# Editing a nanobody against a DUF1566 domain-containing protein

The target is a DUF1566 domain-containing protein from Betaproteobacteria.

Target sequence: MISAFEQQPSYPISVPFPPLNEGEKFVGVVISADGSRRHYLILLPGEQANIKWQQAMDWAQSIGGELPDRVESALLFATMKDEFEPEWYWTREQLASDAGFAWLQTFYRGDQRDGRKSVEGRARAVRRLVIQ

Starting nanobody, numbered sequentially along the chain: QVQLVESGGGSVQAGGSLRLSCAASGVFSSFNEMGWFRQAPGKQREFVAAIDLSDGITYYADSVKGRFTITRDNAKNTMYLQMDSLKPEDTAVYYCNAWYPRYGKPSLFYWGQGTQVTVSS

Modelled complex:
Amino acid sequence: MISAFEQQPSYPISVPFPPLNEGEKFVGVVISADGSRRHYLILLPGEQANIKWQQAMDWAQSIGGELPDRVESALLFATMKDEFEPEWYWTREQLASDAGFAWLQTFYRGDQRDGRKSVEGRARAVRRLVIQ
Amino acid sequence: QVQLVESGGGSVQAGGSLRLSCAASGVFSSFNEMGWFRQAPGKQREFVAAIDLSDGITYYADSVKGRFTITRDNAKNTMYLQMDSLKPEDTAVYYCNAWYPRYGKPSLFYWGQGTQVTVSS
Repeated sequence: MISAFEQQPSYPISVPFPPLNEGEKFVGVVISADGSRRHYLILLPGEQANIKWQQAMDWAQSIGGELPDRVESALLFATMKDEFEPEWYWTREQLASDAGFAWLQTFYRGDQRDGRKSVEGRARAVRRLVIQ
Repeated sequence: QVQLVESGGGSVQAGGSLRLSCAASGVFSSFNEMGWFRQAPGKQREFVAAIDLSDGITYYADSVKGRFTITRDNAKNTMYLQMDSLKPEDTAVYYCNAWYPRYGKPSLFYWGQGTQVTVSS
């Protein structure tokens, strides 16, 4: 017979902490406005400096991740600023009006700006674990 | 066309001061940012300071915070970097930078040609 037990309220969206590899950091959970996309966001170790956009895209894939999108970059700025240099970081998003440009996240100011893909920025990579 | 012209670089002993100027020709909107980057020989370019031209909020790299001060003079269309307590590690070419957003078009980035700062021990 169980002599006593402690009852804790169950929170239906309280999911297990995601598994992390060595040097990875949990950033948070991203849920789209319509709820159709849900994932853990995980910051990978490693970085690049003075790198052009396409090379940054390729590098991020080479280490098992991707460049963040703009939503993820904003979350990284808000919650993980100390893991970044106060400079411009590439996102994976291209400018809709001109494919020669891609979006950057600043980590000194926190705004997002388009930049020509041929200029040099910095890069860090993330990976995503889908939550069903 | 916008041109950015830096001046005020030179040589100084450690502990000294210099004031860099960046004069801009052309139109600046209140939504632009201006700033300074630097590059020492054999090193990557690094951020130094920036100022939001609309509200005057300033940003600094940790390595210069408390020693450098970025300001602007809207009447002269000029941005300044006051560099105090200079160290040999501050030796670099300093570049002025401006960002100019455009509605419905890609943003423009403007760079100056650079000014040398040399700090001897």

All structures and binding changes here come from a computer model judging predicted interfaces, not from measurements.

## Step 1: Y100L

Following Y100L, the binder is predicted to hold the target about as tightly as the starting design, our reference for now. Although position 100 lies in the binder's CDR3 loop, neither tyrosine nor leucine makes a lasting contact with the target, which probably explains the indifference. The edit is not kept.

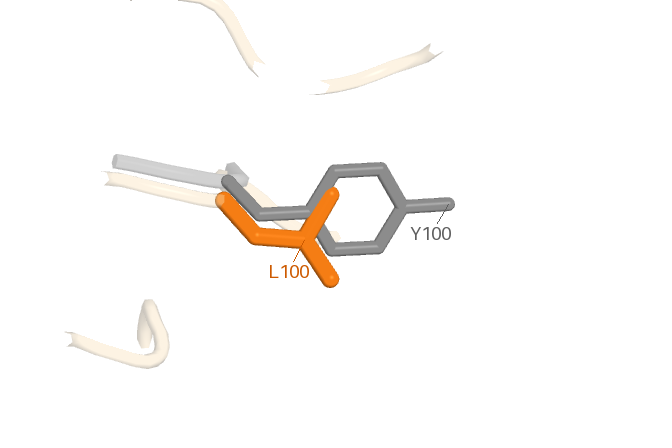
Y100L, with no target residue near enough to draw; close-ups show the old side chain in gray, the new in orange and target residues in blue. Dashes in these pictures mark polar contacts in a single prediction; only those that persist from model to model count as bonds in the text.

## Step 2: S107D

With S107D, binding is probably far looser than in the reference. The binder's S107, in CDR3, hydrogen-bonds to target D114 through both its backbone and its side chain. With aspartate, the model finds no reliable binding arrangement. A likely reason is that a small hydrogen-bond donor gives way to a negative charge facing another negative charge. Serine stays.

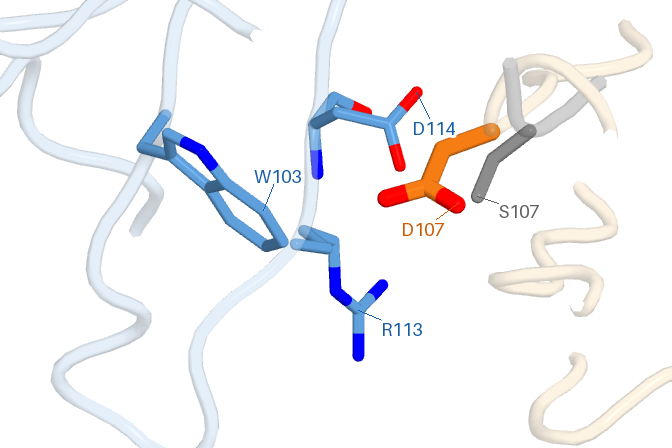
S107D laid onto the earlier design's pose, with target W103, R113 and D114.

## Step 3: Y59E

The binder bearing Y59E is predicted to engage the target far less tightly than the reference does. In CDR2, Y59 rests against target Y108 and R109. Glutamate might seem a natural partner for arginine, but the variant cannot be placed with confidence. The broad ring surface appears to be worth more here than an extra charge, and Y59 remains.

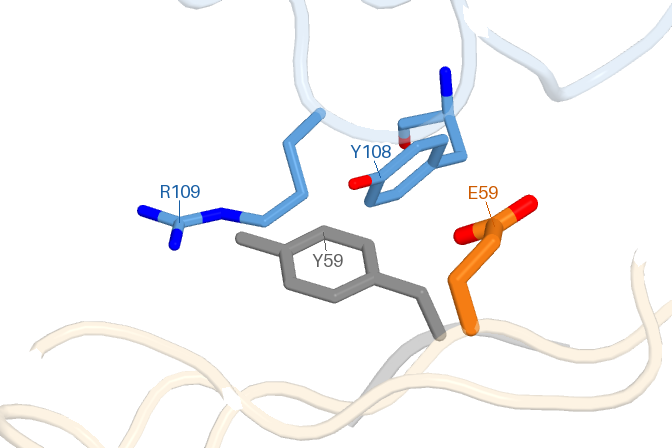
Y59E beside target Y108 and R109.

## Step 4: P106V

Once P106V is made, the predicted interaction is weakened. The binder's P106, in CDR3, nestles against target L95, D98 and F101, whereas valine finds no stable contact.

The whole binder also shifts. Its R102 now meets target F101, but its F47 stops packing against target E87, and its S107 loses a hydrogen bond to target D114. Proline restricts the backbone, so it may be shaping the loop as well as filling space. The edit is dropped.

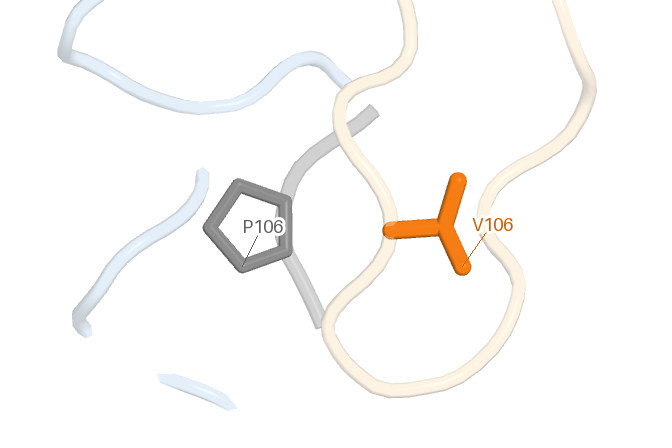
P106V, with the old binder laid onto the new pose and no target residue near enough to draw.

## Step 5: D52N/F109A

The D52N/F109A change greatly hurts predicted binding. The binder's D52, in CDR2, lies against target R109 and forms a salt bridge with it, while its F109, in CDR3, packs against target W88 and R113. One edit removes a charge and the other a ring, leaving no dependable model of the complex. Either or both could be responsible, and neither is kept.

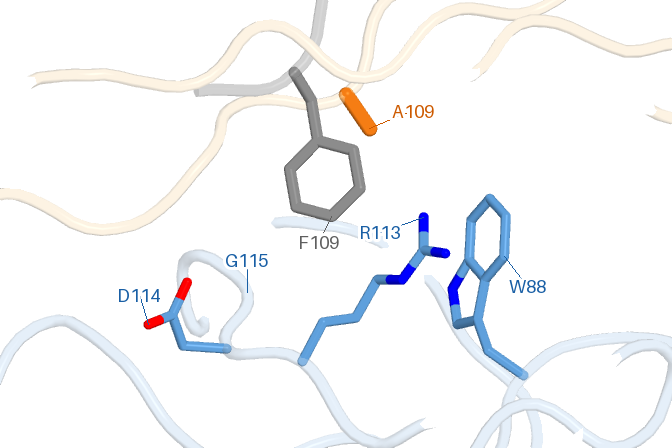
The F109A edit with target W88, R113, D114 and G115.

## Step 6: F109K

Following F109K, the binder is expected to bind far less tightly than the reference, and its position on the target becomes uncertain. Lysine offers no flat face to replace the phenylalanine against target W88 and R113. It also brings a positive charge toward that arginine, which may add to the cost. The reference is unchanged.

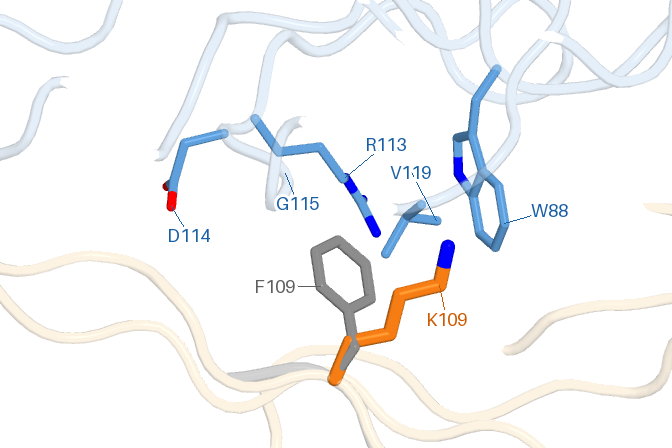
F109K with target W88, R113, D114, G115 and V119.

## Step 7: W99I/F109D

For W99I/F109D, the prediction is far looser binding than the reference. The binder's W99, also in CDR3, lies against target R113, so these edits remove two rings that meet the same arginine. Aspartate could in principle pair with it, yet no convincing complex emerges. The loss cannot be divided between the edits, and both are discarded.

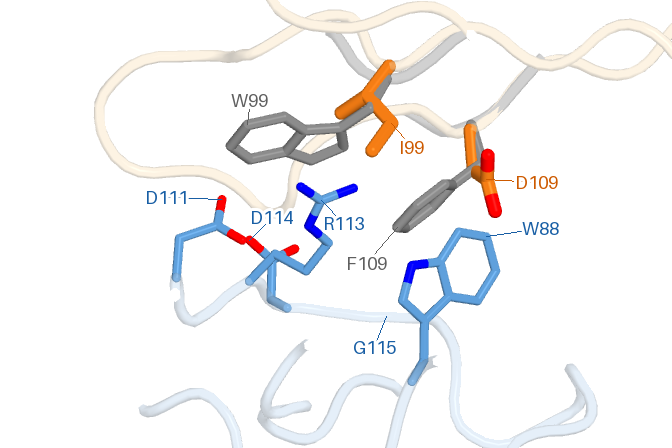
W99I/F109D laid onto the earlier design's pose, with target W88, D111, R113, D114 and G115.

## Step 8: W99V

The binder bearing W99V engages the target far less tightly in the model, with no well-defined placement. This time position 99 changes alone. An aromatic face can lie against arginine's flat, positively charged end, and short, branched valine probably cannot supply that contact to target R113. The edit is set aside.

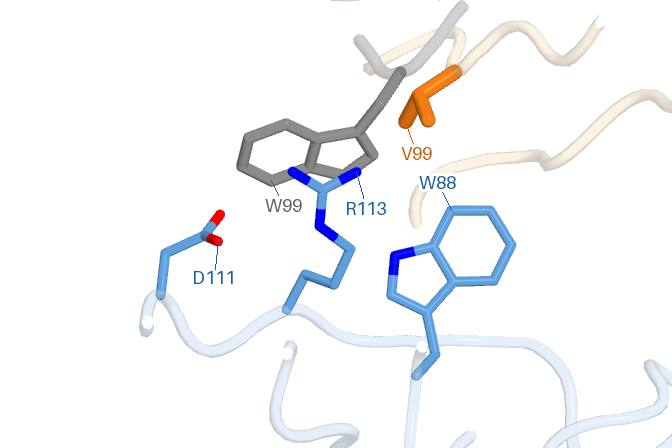
W99V with target W88, D111 and R113.

## Step 9: P106T

Once P106T is made, the computed interaction is weaker than in the reference. Threonine resembles valine in shape but carries a hydroxyl, and this variant has no trustworthy pose in which to inspect contacts. Both substitutions do worse than proline, suggesting that its ring or its backbone constraint suits the patch at target L95, D98 and F101. Proline stays.

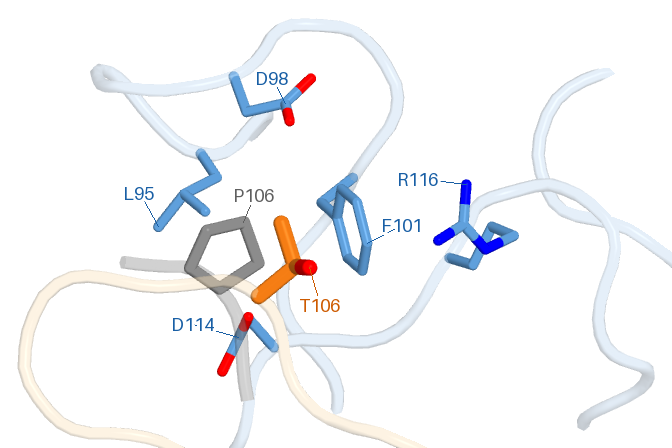
P106T with target L95, D98, F101, D114 and R116.

## Step 10: S54I/Y100L

The S54I/Y100L change is about neutral for predicted binding. Neither binder position 54, in CDR2, nor position 100 touches the target consistently, before or after. As in step 1, belonging to a CDR does not make a residue part of the interface. The starting design remains the reference.

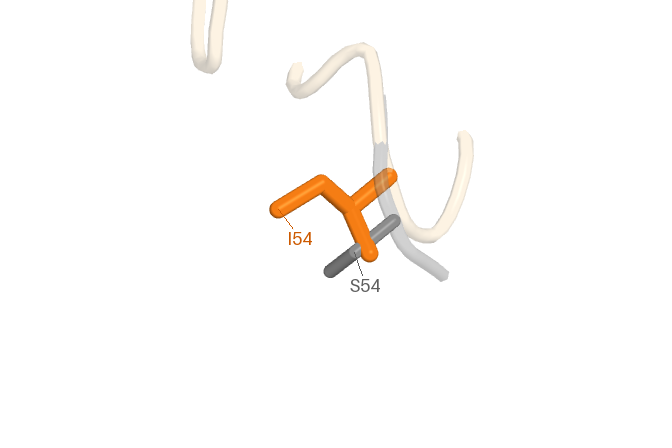
The S54I edit, with no target residue near enough to draw.

## Step 11: N97Y

Following N97Y, the binder is predicted to bind more tightly than the reference. The binder's N97, at the base of CDR3, only grazes target W88. Tyrosine reaches further, packing against W88 and hydrogen-bonding to target Y108. It appears to fill underused space with a ring suited to the tryptophan and a hydroxyl able to find a polar partner. This design becomes the reference.

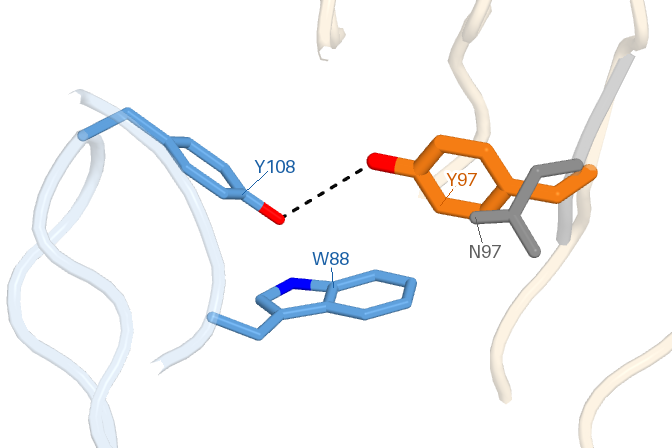
N97Y with target W88 and Y108.

## Step 12: W99M

With W99M, binding is probably far looser than in the new reference. Methionine is longer and more flexible than valine, yet it too leaves the complex without a reliable arrangement. Hydrophobic bulk alone therefore seems insufficient against target R113, which strengthens the case for an aromatic face at binder position 99. The edit is not kept.

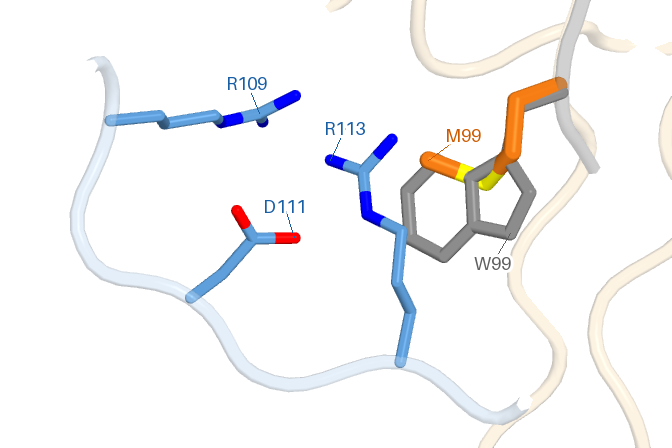
W99M laid onto the earlier design's pose, with target R109, D111 and R113.

## Step 13: F109H

The binder bearing F109H is predicted to engage the target far more tightly than the reference does. Where phenylalanine packs against target W88, histidine forms a hydrogen bond to the backbone of target D114. It keeps a flat ring, which lysine lacks, and adds nitrogens capable of hydrogen bonding, a combination that plausibly suits this site.

Other contacts adjust. The binder's N32 gains a hydrogen bond to target R109, and its Y97 switches hydrogen-bond partner from target Y108 to R113. Less favorably, binder E33 comes close to the similarly charged target D111. The gain may reflect this wider rearrangement as well as the histidine's own bond. F109H joins N97Y in the reference.

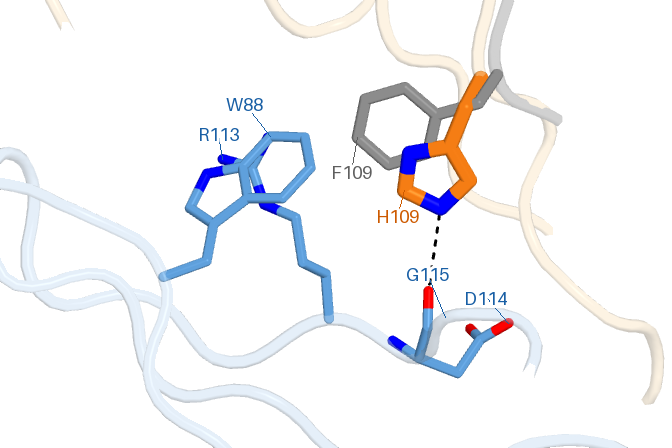
F109H with target W88, R113, D114 and G115.

## Step 14: S107K

Once S107K is made, the predicted interaction is severely undermined. In the reference, binder S107 hydrogen-bonds to both the side chain and the backbone of target D114. Lysine has the complementary charge, but no credible complex results. Since aspartate also fares badly, serine's small size and close hydrogen-bond geometry probably matter more than charge. Serine is retained.

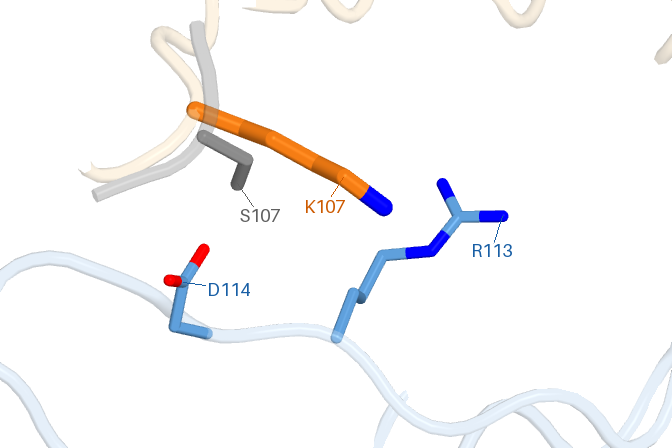
S107K with target R113 and D114.

## Step 15: D52E/W99Y

The D52E/W99Y change helps predicted binding. Both edits preserve the existing chemistry: binder E52 keeps the packing and salt bridge with target R109, and binder Y99 still lies against target R113.

Elsewhere, binder E33 no longer sits close to target D111, while binder S107 loses a hydrogen bond to the backbone of target D114. Relief of the charge repulsion may contribute, but the contacts do not clearly explain the gain, and neither edit can be credited alone. Both enter the reference.

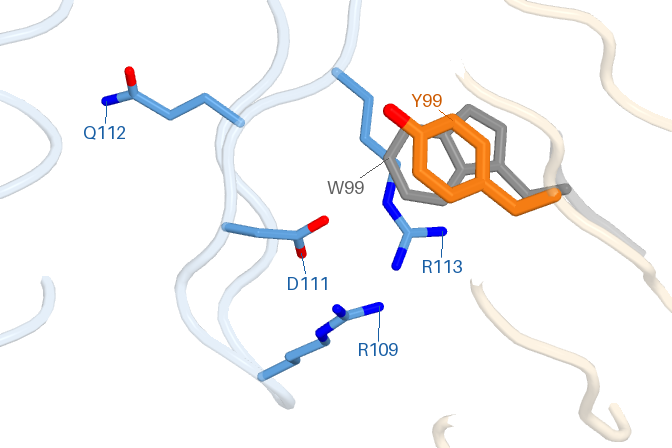
The W99Y edit with target R109, D111, Q112 and R113.

## Step 16: N32A

Following N32A, the binder is expected to bind less tightly than the reference. Its N32, in CDR1, hydrogen-bonds to target R109, a contact gained in step 13. Alanine has no polar side-chain group and hardly reaches the arginine. The result suggests that this bond is useful, and asparagine stays.

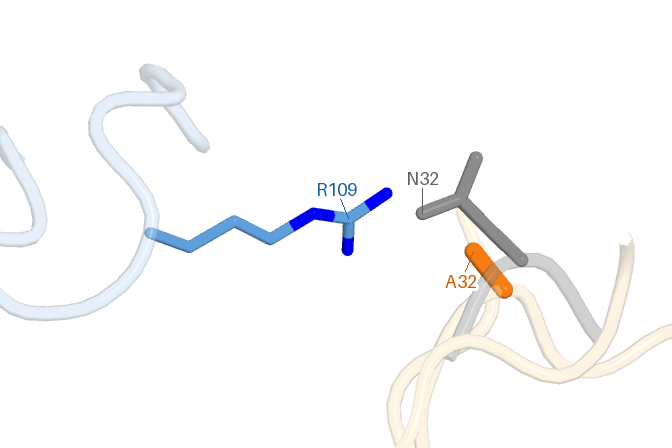
N32A beside target R109.

## Step 17: Y99Q

For Y99Q, the model points to far looser binding than the reference and cannot settle on a placement. Glutamine can hydrogen-bond, but it lacks the ring that tyrosine lays against target R113. Its result matches those for valine and methionine, so aromatic character is the likeliest requirement at binder position 99. Tyrosine remains.

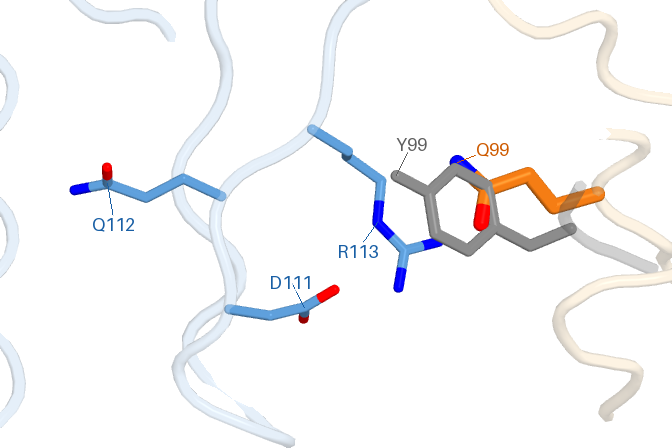
Y99Q with target D111, Q112 and R113.

## Step 18: Y97N/Y99W

The binder bearing Y97N/Y99W is predicted to engage the target far less tightly than the reference does. These edits restore two starting residues while keeping E52 and H109. Binder N97 still packs against target W88 and binder W99 against target R113, but the hydrogen bond from position 97 to that arginine is gone.

The binder also loses the N32 hydrogen bond to target R109 and the packing of H109 against target R113. New contacts from binder F37 to target E87, and from binder R45 to the backbone of target E120, evidently do not compensate. Step 11 supports a role for Y97, though this pair cannot separate the two reversions. Neither is kept.

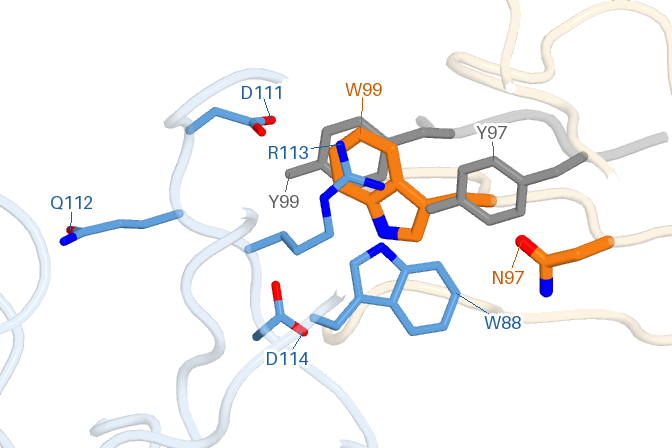
Y97N/Y99W with target W88, D111, Q112, R113 and D114.

## The best design

The best design is the reference from step 15, carrying D52E/N97Y/W99Y/F109H. It is predicted to bind far better than the starting nanobody, and its interface is modelled with confidence.

Final sequence: QVQLVESGGGSVQAGGSLRLSCAASGVFSSFNEMGWFRQAPGKQREFVAAIELSDGITYYADSVKGRFTITRDNAKNTMYLQMDSLKPEDTAVYYCYAYYPRYGKPSLHYWGQGTQVTVSS

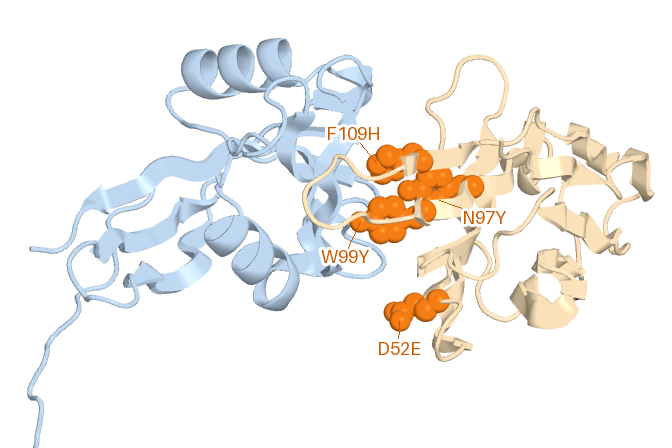
The whole final complex, with the target in pale blue, the binder in pale orange and side chains that differ from the start as orange spheres.

## What this target wants from a binder

Around target W88, R113 and D114, the predictions favor rings that can also hydrogen-bond. Binder Y97 packs against W88 and bonds to R113, while binder H109 lies against R113 and bonds to the D114 backbone. Binder position 99 does best with an aromatic side chain against R113, tyrosine in the best design. Nearby, they favor a small serine at binder position 107 for target D114, and proline at 106 against target L95, D98 and F101.

At target Y108 and R109, the favored binder offers a ring at 59, a hydrogen-bonding asparagine at 32 and an acidic residue at 52, although that charge is never removed on its own. Binder E33 forms salt bridges with both target R109 and R113. The framework contributes too, with binder F37 and W111 against target W88, F47 at target P86, E87 and Y108, and Q44 at target A49, N50 and R122. E33 and these framework residues are never edited, so their importance is inferred from contacts alone.

The predictions argue against non-aromatic residues at binder position 99, replacing P106, and putting charged side chains at 59, 107 or 109, even when an opposite charge lies nearby. The edits tried at positions 54 and 100 make little difference. Overall, the model favors preserving flat packing surfaces and adding well-placed hydrogen bonds to them.